Designing an antibody Fv against CutA

The target is the divalent-cation tolerance protein CutA from Rhabditida.

Target sequence: MSILRVVYITVPNENVANTLARSFVEKKLAACVNIVSNVKSVYEWEGKLSEDNELLLIVKTQQSHLESLQEELKQNHPYEVPEFVALPIDYASEPYGKWMLEQTKNK

Starting Fv, with heavy (HC) and light (LC) chains each numbered sequentially: VH: EVQLVESGGGVVQPGGSLRLSCVASGFAVSSAYMNWVRQAPGKGLEWVAFVRVVDGDKYYAESVRGRFTISRDDSKNTVFLQMDSLRPEDTAIYYCAKRPYRGPRSASGLYFEHWGQGTLVTVSS VL: QSALTQPASVSGSPGQSITISCTGTTSDVISLDFVSWYQQHPGKAPKAIIFDVSKRPSGISNRFSGSKFGNTASLTISGLQAEDEADYYCAAFGRRRRTLFGGGTKVTVL

Predicted complex (target, then binder):
Amino acid sequence: MSILRVVYITVPNENVANTLARSFVEKKLAACVNIVSNVKSVYEWEGKLSEDNELLLIVKTQQSHLESLQEELKQNHPYEVPEFVALPIDYASEPYGKWMLEQTKNK
Amino acid sequence: EVQLVESGGGVVQPGGSLRLSCVASGFAVSSAYMNWVRQAPGKGLEWVAFVRVVDGDKYYAESVRGRFTISRDDSKNTVFLQMDSLRPEDTAIYYCAKRPYRGPRSASGLYFEHWGQGTLVTVSS
Amino acid sequence: QSALTQPASVSGSPGQSITISCTGTTSDVISLDFVSWYQQHPGKAPKAIIFDVSKRPSGISNRFSGSKFGNTASLTISGLQAEDEADYYCAAFGRRRRTLFGGGTKVTVL
């Protein structure tokens, strides 16, 4: 299992998406963040079905950065409990995987 | 119906301590983001501290971090601000303010919907 | 330096419309999409008049409206009345879960 990770995060609007994505890349917490618009989120809260329009951040990073990424998210996301779901990348092409590690390399 | 009543203000010397109280009615303090906001005489509003609903984590303005402690007593429906190592620049009216909590996935509570009338803290020798 | 910049004062005559700006000037501002506005009369506690850019709490006159364009939020008071003479503050969601207030704007009704 590689040390590469993809993280799913949802955000309420474009400004939050842009601010967080830029911060993650600038701080070397992510190599890349894809911002996917027009996400419909459906869930239950206090016995009531809720539907929200959101954006999805697809964050490319490595295992060693997950705790720092989660802390950055907790500190700057307007939700009380923002979505943070990390998945292992089973396979990445060698050049892309190397690029991900270089971009998340602490200096 | 929602009311916030601050108390505990007074005159104190630099380096002293005070504990402010905010008694809430009409809602449970455990169900909302409780905040302190201050206003120095003739100056603007400055956010001071708040406590999170879900985990009780506490956040502070840089100007007070390490000197002030916010806390919540759910059984008395009361929020406190313990102020230590007070300085003349801490002189202000201190307001208790409520932000709504509408669940873990909501950003609609990013405003102070209810305010108390404030309690005056004067730090002078 | 304040993360949110407001003019120090704005004045208008009864019946006119005035607009107060609130501009994000630092990276400490996460978003103006949650900007709120507060009215404060002398000796009184602040009162929320706008939240989420343009929404009014219950009991707030529709003479108060809010908008946002780019990195600037605006509060507009139409049909200016003597009782609108007060200080007005914008607030925004900031980094480290902090609330950022503007420096305040004194509104004078001439």

All structures and binding outcomes here are predictions from modeled complexes, not measurements.

Variant 1. HC Tyr59Glu/LC Phe34Gly replaces two aromatic residues. HC Tyr59, in CDR-H2, hydrogen-bonds to and lies against target Gln75, while LC Phe34, in CDR-L1, rests on target Val16 and Pro78. There is reason to expect that the pair makes binding much weaker than in the starting design, which remains the running best. The variant cannot be placed reliably on the target. Losing both rings plausibly removes too much contact surface, though their shares cannot be separated.

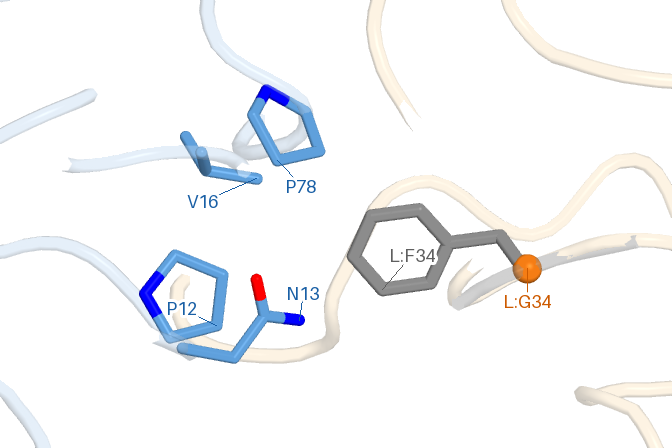
LC Phe34Gly, laid onto the earlier design's pose, is shown with target Pro12, Asn13, Val16 and Pro78 (old side chain gray, new orange, target residues blue). Each close-up shows one of several predicted models, with close polar atoms joined by dashes; the text goes by what most predictions agree on, which may be fewer bonds.

Variant 2. LC Phe34Glu/Arg95Leu changes the same ring over target Val16 and Pro78, along with a CDR-L3 arginine that skims target Thr19, Ser23, Glu72, Gln75 and Asn76. Introduced into the running best, the pair produces a predicted loss in binding. LC Glu34 only grazes target Asn13, LC Leu95 stays peripheral, and CDR-L1 loses hydrogen bonds to target Thr19 and Asn15. A carboxylate is probably a poor cover for valine and proline, but the arginine swap may also contribute.

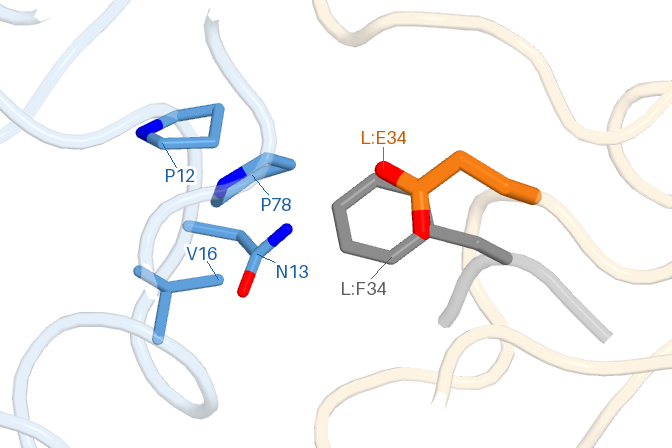
LC Phe34Glu is shown with target Pro12, Asn13, Val16 and Pro78.

Variant 3. HC Arg105Met/LC Arg95Ser pairs another swap at that peripheral position with one in CDR-H3, where HC Arg105 lies against target Tyr43 and forms a salt bridge with target Glu54. In the models, the pair probably impairs binding. HC Met105 settles against target Tyr79, LC Ser95 makes only faint contact, and HC Tyr101 comes away from target Glu80. Methionine offers length without charge, so the missing salt bridge is a likely cost.

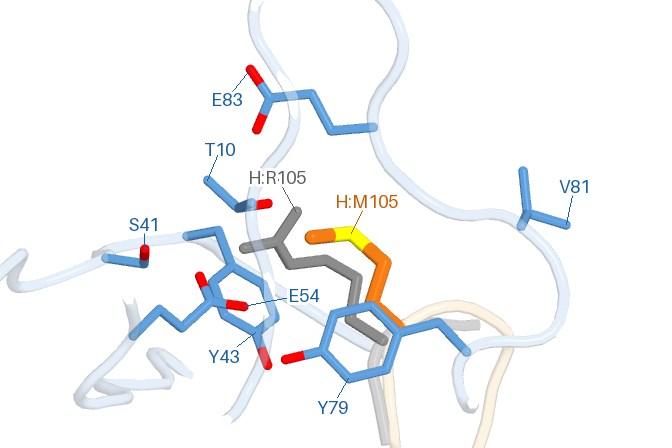
HC Arg105Met is shown with target residues including Tyr43, Glu54, Tyr79 and Glu83.

Variant 4. HC Asp57Asn/LC Arg95Glu neutralizes a CDR-H2 aspartate that forms a salt bridge with target Lys74, and reverses the charge of the loosely engaged LC Arg95. The variant's predicted affinity decreases. HC Asn57 hardly reaches the lysine, and LC Glu95 brushes target Gln75 and Asn76. The broken ion pair is the visible explanation. However, every variant lacking LC Arg95 has fared worse, so that residue may matter more than its contacts suggest.

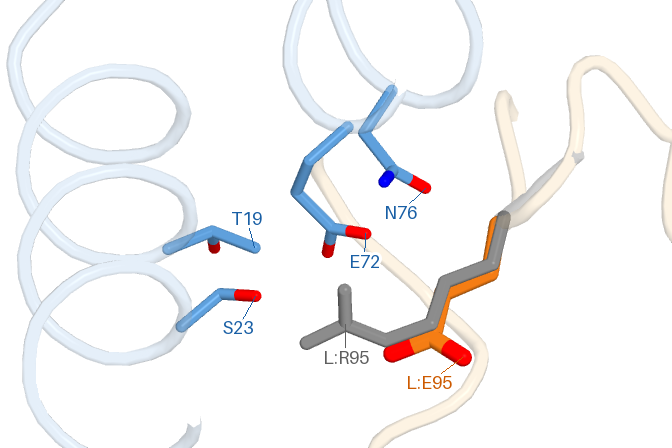
LC Arg95Glu is shown with target Thr19, Ser23, Glu72 and Asn76.

Variant 5. LC Ile30Glu alters a CDR-L1 residue whose backbone hydrogen-bonds to target Thr19, on a helix. Grafting it onto the running best is predicted to loosen its grip greatly. No dependable bound arrangement emerges. Glutamate could make the same backbone bond, so the likelier difficulty is placing a charge, which is costly to strip of water, near target Val16.

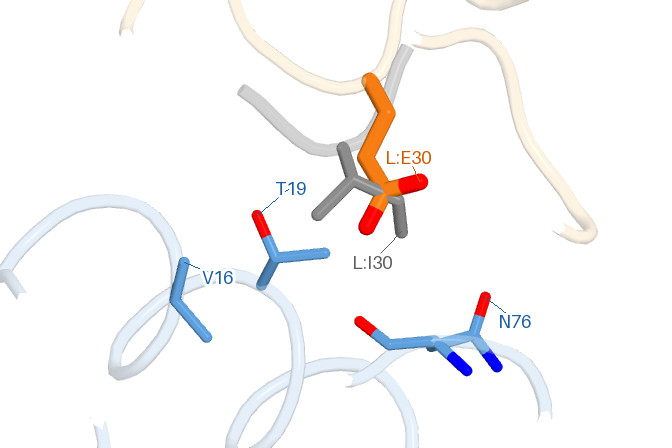
LC Ile30Glu is shown with target Val16, Thr19 and Asn76.

Variant 6. HC Tyr33Arg/Ser106Thr changes a CDR-H1 tyrosine that hydrogen-bonds to and presses on target Glu80, and a CDR-H3 serine at the edge of target Pro78 and Tyr79. There is reason to expect that the pair makes binding stronger, and it becomes the running best. HC Arg33 forms a salt bridge with Glu80 as HC Arg52 gives up its own, while HC Thr106 remains marginal. LC Arg97 gains a hydrogen bond to the backbone of target Tyr79. The exposed carboxylate may prefer a polar partner without a bulky ring, though neither swap is tested alone.

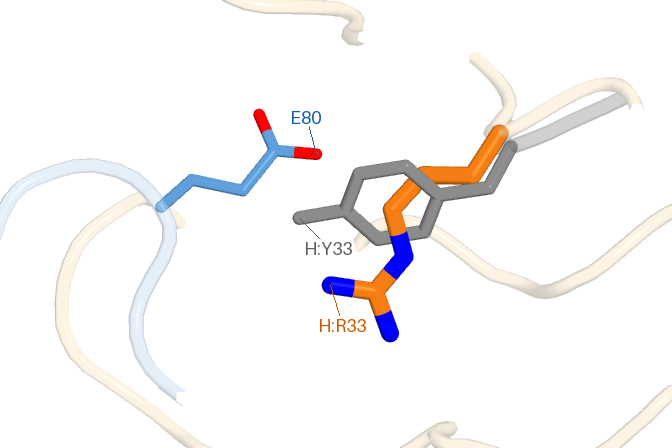
HC Tyr33Arg is shown with target Glu80.

Variant 7. HC Tyr101Phe/Thr106Gln removes the hydroxyl from a CDR-H3 ring lying against target Glu80 and lengthens the threonine beside target Pro78 and Tyr79. Introduced into the running best, the pair produces no net change in predicted binding and is not kept. HC Phe101 preserves the packing, suggesting that the hydroxyl is dispensable. HC Gln106 hydrogen-bonds to target Tyr43, perhaps merely replacing a bond to water.

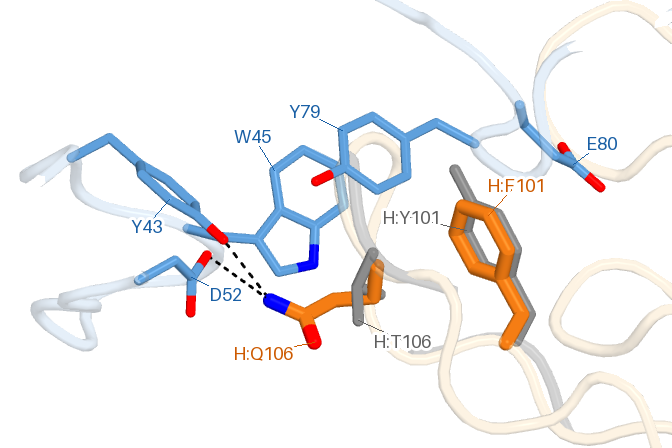
HC Tyr101Phe/Thr106Gln is shown with target Tyr43, Trp45, Asp52, Tyr79 and Glu80.

Variant 8. HC Arg102Leu replaces a CDR-H3 residue in glancing contact with target Trp45. According to the models, it probably makes no difference to binding, and the arginine stays. Leucine is just as distant from the tryptophan, and HC Val54 loses its backbone hydrogen bond to target Glu80 without evident cost. A hydrophobic side chain presumably gains little where it cannot reach a partner.

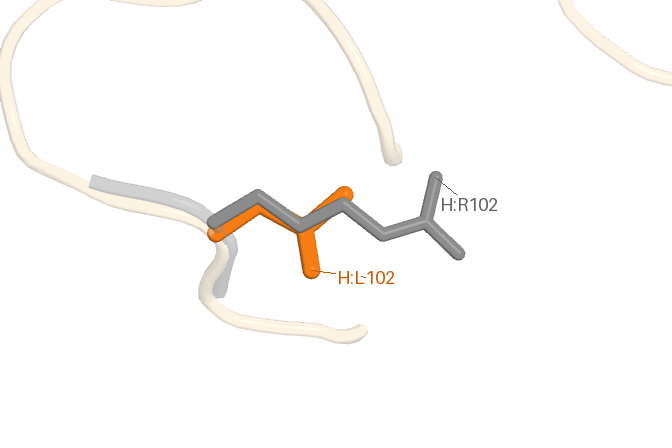
HC Arg102Leu is shown with no target residue near enough to draw.

Variant 9. HC Ala28Thr changes a CDR-H1 position with no lasting target contact. The variant's predicted affinity is maintained, and the running best stands. Threonine also fails to engage the target, so the position appears to lie outside the interface.

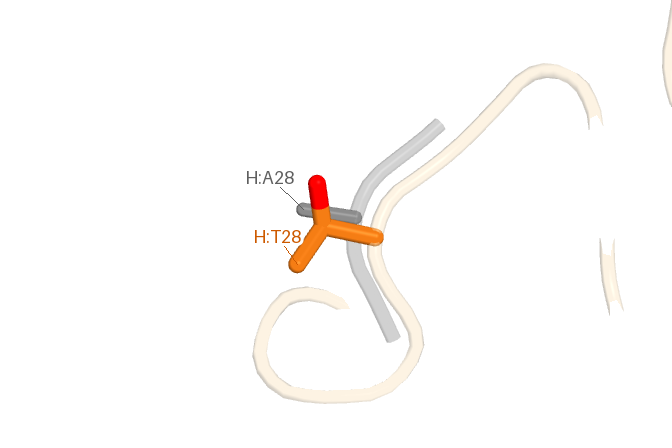
HC Ala28Thr is shown with no target residue in drawing range.

Variant 10. LC Phe34Met/Arg96Asn changes the ring over target Val16 and Pro78, and a CDR-L3 arginine that sits near the like-charged target Lys27 while its backbone bonds to target Gln75 and Asn76. Grafting the pair onto the running best leaves its predicted grip unchanged, and neither swap is kept. LC Met34 still covers Pro78, and LC Asn96 keeps the backbone bonds without the repulsion. Methionine seems an acceptable nonpolar substitute, although a small loss there could be masking a gain from the asparagine.

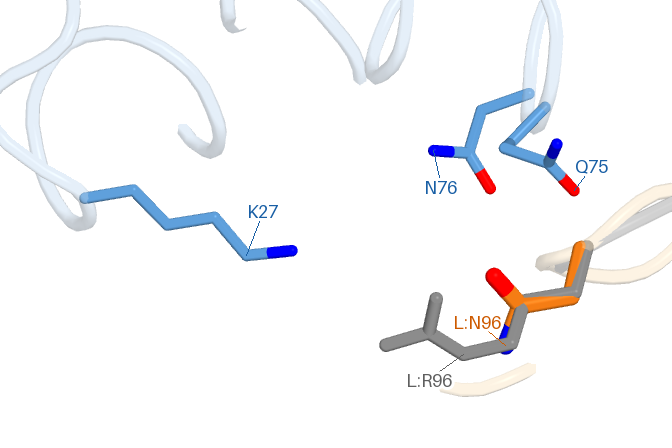
LC Arg96Asn is shown with target Lys27, Gln75 and Asn76.

Variant 11. HC Thr106Gln/LC Ser31Asp revisits the threonine near target Pro78 and Tyr79 and changes a CDR-L1 serine that skirts target Asn13, Asn15 and Val16. There is reason to expect that the pair makes binding neither stronger nor weaker, so it is set aside. HC Gln106 again reaches target Tyr43, and LC Asp31 hydrogen-bonds to both asparagines. Meanwhile LC Asp33 loses its bond to Asn15, and LC Ile30 its bond to target Thr19. The loop appears to trade contacts with little net benefit.

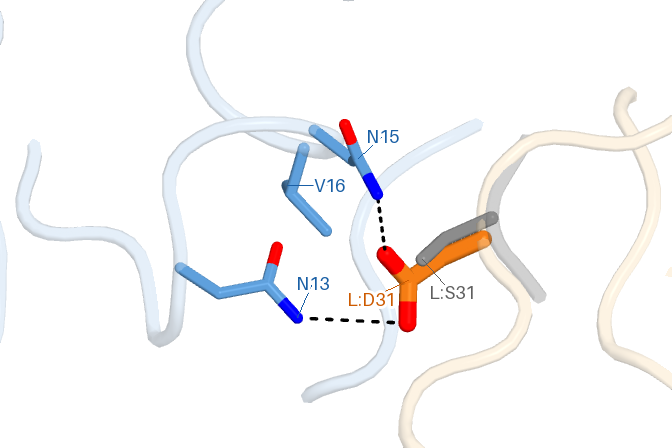
LC Ser31Asp is shown with target Asn13, Asn15 and Val16.

Variant 12. LC Ile30Gly/Phe93Ile trims the residue whose backbone bonds to target Thr19 and replaces a CDR-L3 ring lying across target Asn76, His77 and Pro78. Introduced into the running best, the pair produces a predicted loss in binding. Neither new residue holds a steady contact, and LC Phe34 slips off target Val16. The smaller side chains probably leave this surface poorly covered, though either swap could dominate.

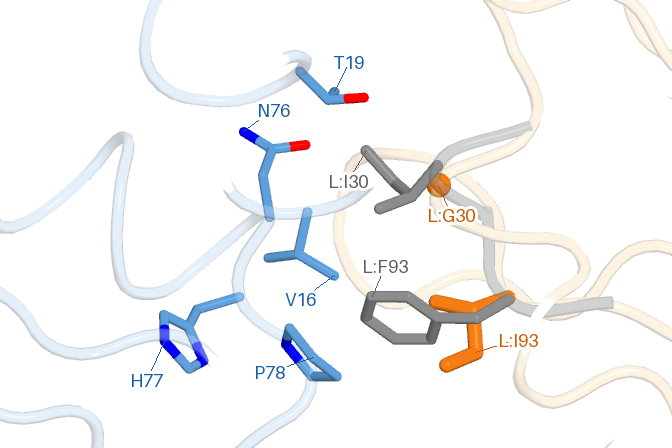
LC Ile30Gly/Phe93Ile is shown with target Val16, Thr19, Asn76, His77 and Pro78.

Variant 13. LC Arg98Ala shortens a CDR-L3 residue that has no persistent target contact. In the models, it probably makes no difference to binding, and it is not adopted here. Alanine makes no contact either, suggesting that this positive charge contributes little to recognition.

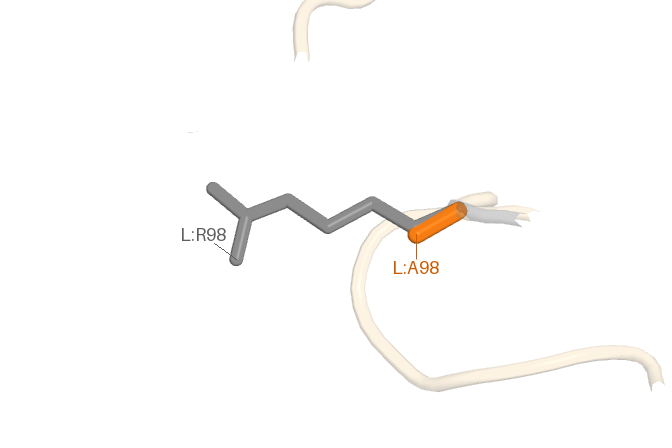
LC Arg98Ala is shown with no target residue close enough to include.

Variant 14. HC Asp55Glu/LC Arg98Ala combines that same alanine swap with the lengthening of a CDR-H2 aspartate salt-bridged to target Lys74. The variant's predicted affinity increases, and both swaps enter the running best. HC Glu55 keeps the salt bridge, HC Tyr101 now meets target Trp45, and LC Arg97 lies against Lys74. In CDR-L1, LC Ser31 bonds to target Asn13 while bonds to target Thr19 and Asn15 disappear. Because the alanine alone is neutral, the gain points to glutamate, alone or in combination. Its extra methylene may preserve the ion pair while letting the other loops settle better.

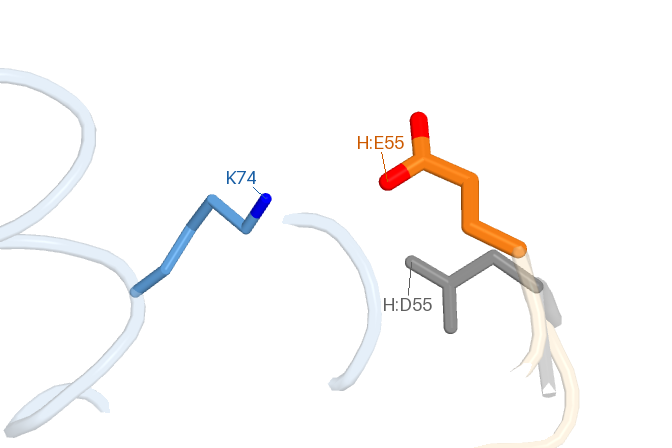
HC Asp55Glu is shown with target Lys74.

Variant 15. HC Tyr59Glu/Arg105Ala replaces the ring against target Gln75 and an arginine that now lies on target Tyr43 and Tyr79 and forms salt bridges with target Glu54 and Glu83. Grafting the pair onto the running best is predicted to loosen its grip sharply. HC Glu59 scarcely meets Gln75, HC Ala105 retains only Tyr79, and HC Val54 lifts off target Glu80 and Val81. Lost packing and lost charge pairing probably both count. Each position also figures in an earlier predicted loss, but never alone.

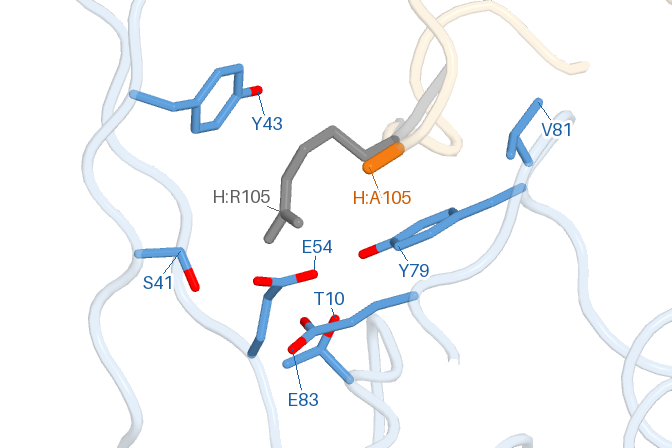
HC Arg105Ala is shown with target residues including Tyr43, Glu54, Tyr79 and Glu83.

Variant 16. HC Glu55Asp/Leu110Phe restores the shorter partner for target Lys74 and enlarges a CDR-H3 leucine that lightly touches target Pro78. There is reason to expect that the pair makes binding weaker. HC Asp55 keeps the salt bridge, but HC Phe110 finds no stable contact. HC Tyr101 leaves target Trp45, and CDR-L1 regains its older bonds to target Thr19 and Asn15. This partial reversal of variant 14 supports a preference for glutamate, although the phenylalanine may share the cost.

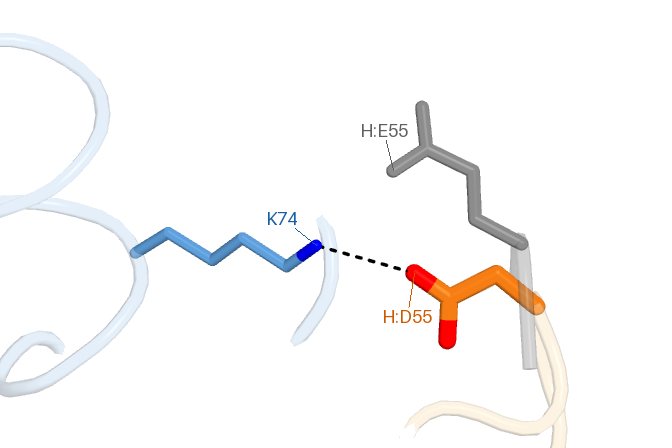
HC Glu55Asp is shown with target Lys74.

Variant 17. HC Arg33Asn replaces the CDR-H1 arginine salt-bridged to target Glu80 with a short, neutral amide. Introduced into the running best, it produces a predicted gain in binding and is kept. HC Asn33 hydrogen-bonds to Glu80, while the backbone bonds from HC Val53 and Val54 to that residue are lost. The contacts alone do not explain the gain. Asparagine may relieve crowding and repulsion beside HC Arg52, which is salt-bridged to Glu80 in the resulting model.

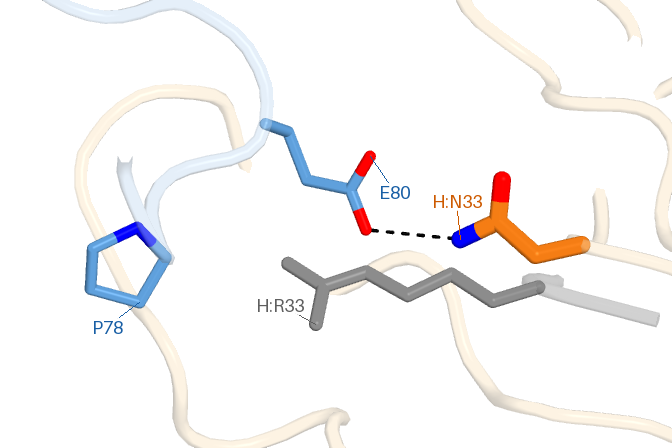
HC Arg33Asn is shown with target Pro78 and Glu80.

The overall best is variant 17, which differs from the start by HC Tyr33Asn/Asp55Glu/Ser106Thr and LC Arg98Ala. Its interface is modeled with confidence, and it is predicted to bind far more strongly than the starting design.

Final sequence: VH: EVQLVESGGGVVQPGGSLRLSCVASGFAVSSANMNWVRQAPGKGLEWVAFVRVVEGDKYYAESVRGRFTISRDDSKNTVFLQMDSLRPEDTAIYYCAKRPYRGPRTASGLYFEHWGQGTLVTVSS VL: QSALTQPASVSGSPGQSITISCTGTTSDVISLDFVSWYQQHPGKAPKAIIFDVSKRPSGISNRFSGSKFGNTASLTISGLQAEDEADYYCAAFGRRRATLFGGGTKVTVL

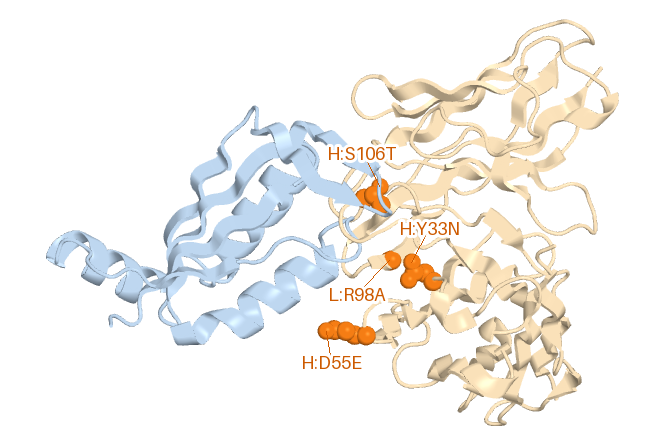
The whole final complex is shown with the target pale blue, the binder pale orange and the side chains that differ from the start as orange spheres.

The predictions favor a binder that grips the target stretch from Lys74 to Val81 with well-matched polar groups and nonpolar cover. Target Lys74 is best met by acids, with glutamate at HC 55 and aspartate at HC 57. Target Glu80 suits a compact amide at HC 33 beside HC Arg52, with an aromatic ring at HC 101. HC Arg105 supplies both length and positive charge for target Tyr43, Glu54 and Glu83. Backbone bonds from HC Pro104, LC Arg96 and LC Arg97 also hold the central stretch in the models.

Around target Val16, Gln75 and Pro78, the predictions favor substantial uncharged side chains: LC Ile30, phenylalanine or methionine at LC 34, LC Phe93 and HC Tyr59. They most clearly disfavor an acid at LC 30. Paired swaps also argue against shrinking or charging this group, neutralizing HC 57 or HC 105, or replacing LC Arg95. Changes at HC 28, HC 102 and LC 98, and extra hydrogen bonds at the rim, offer little predicted benefit by themselves.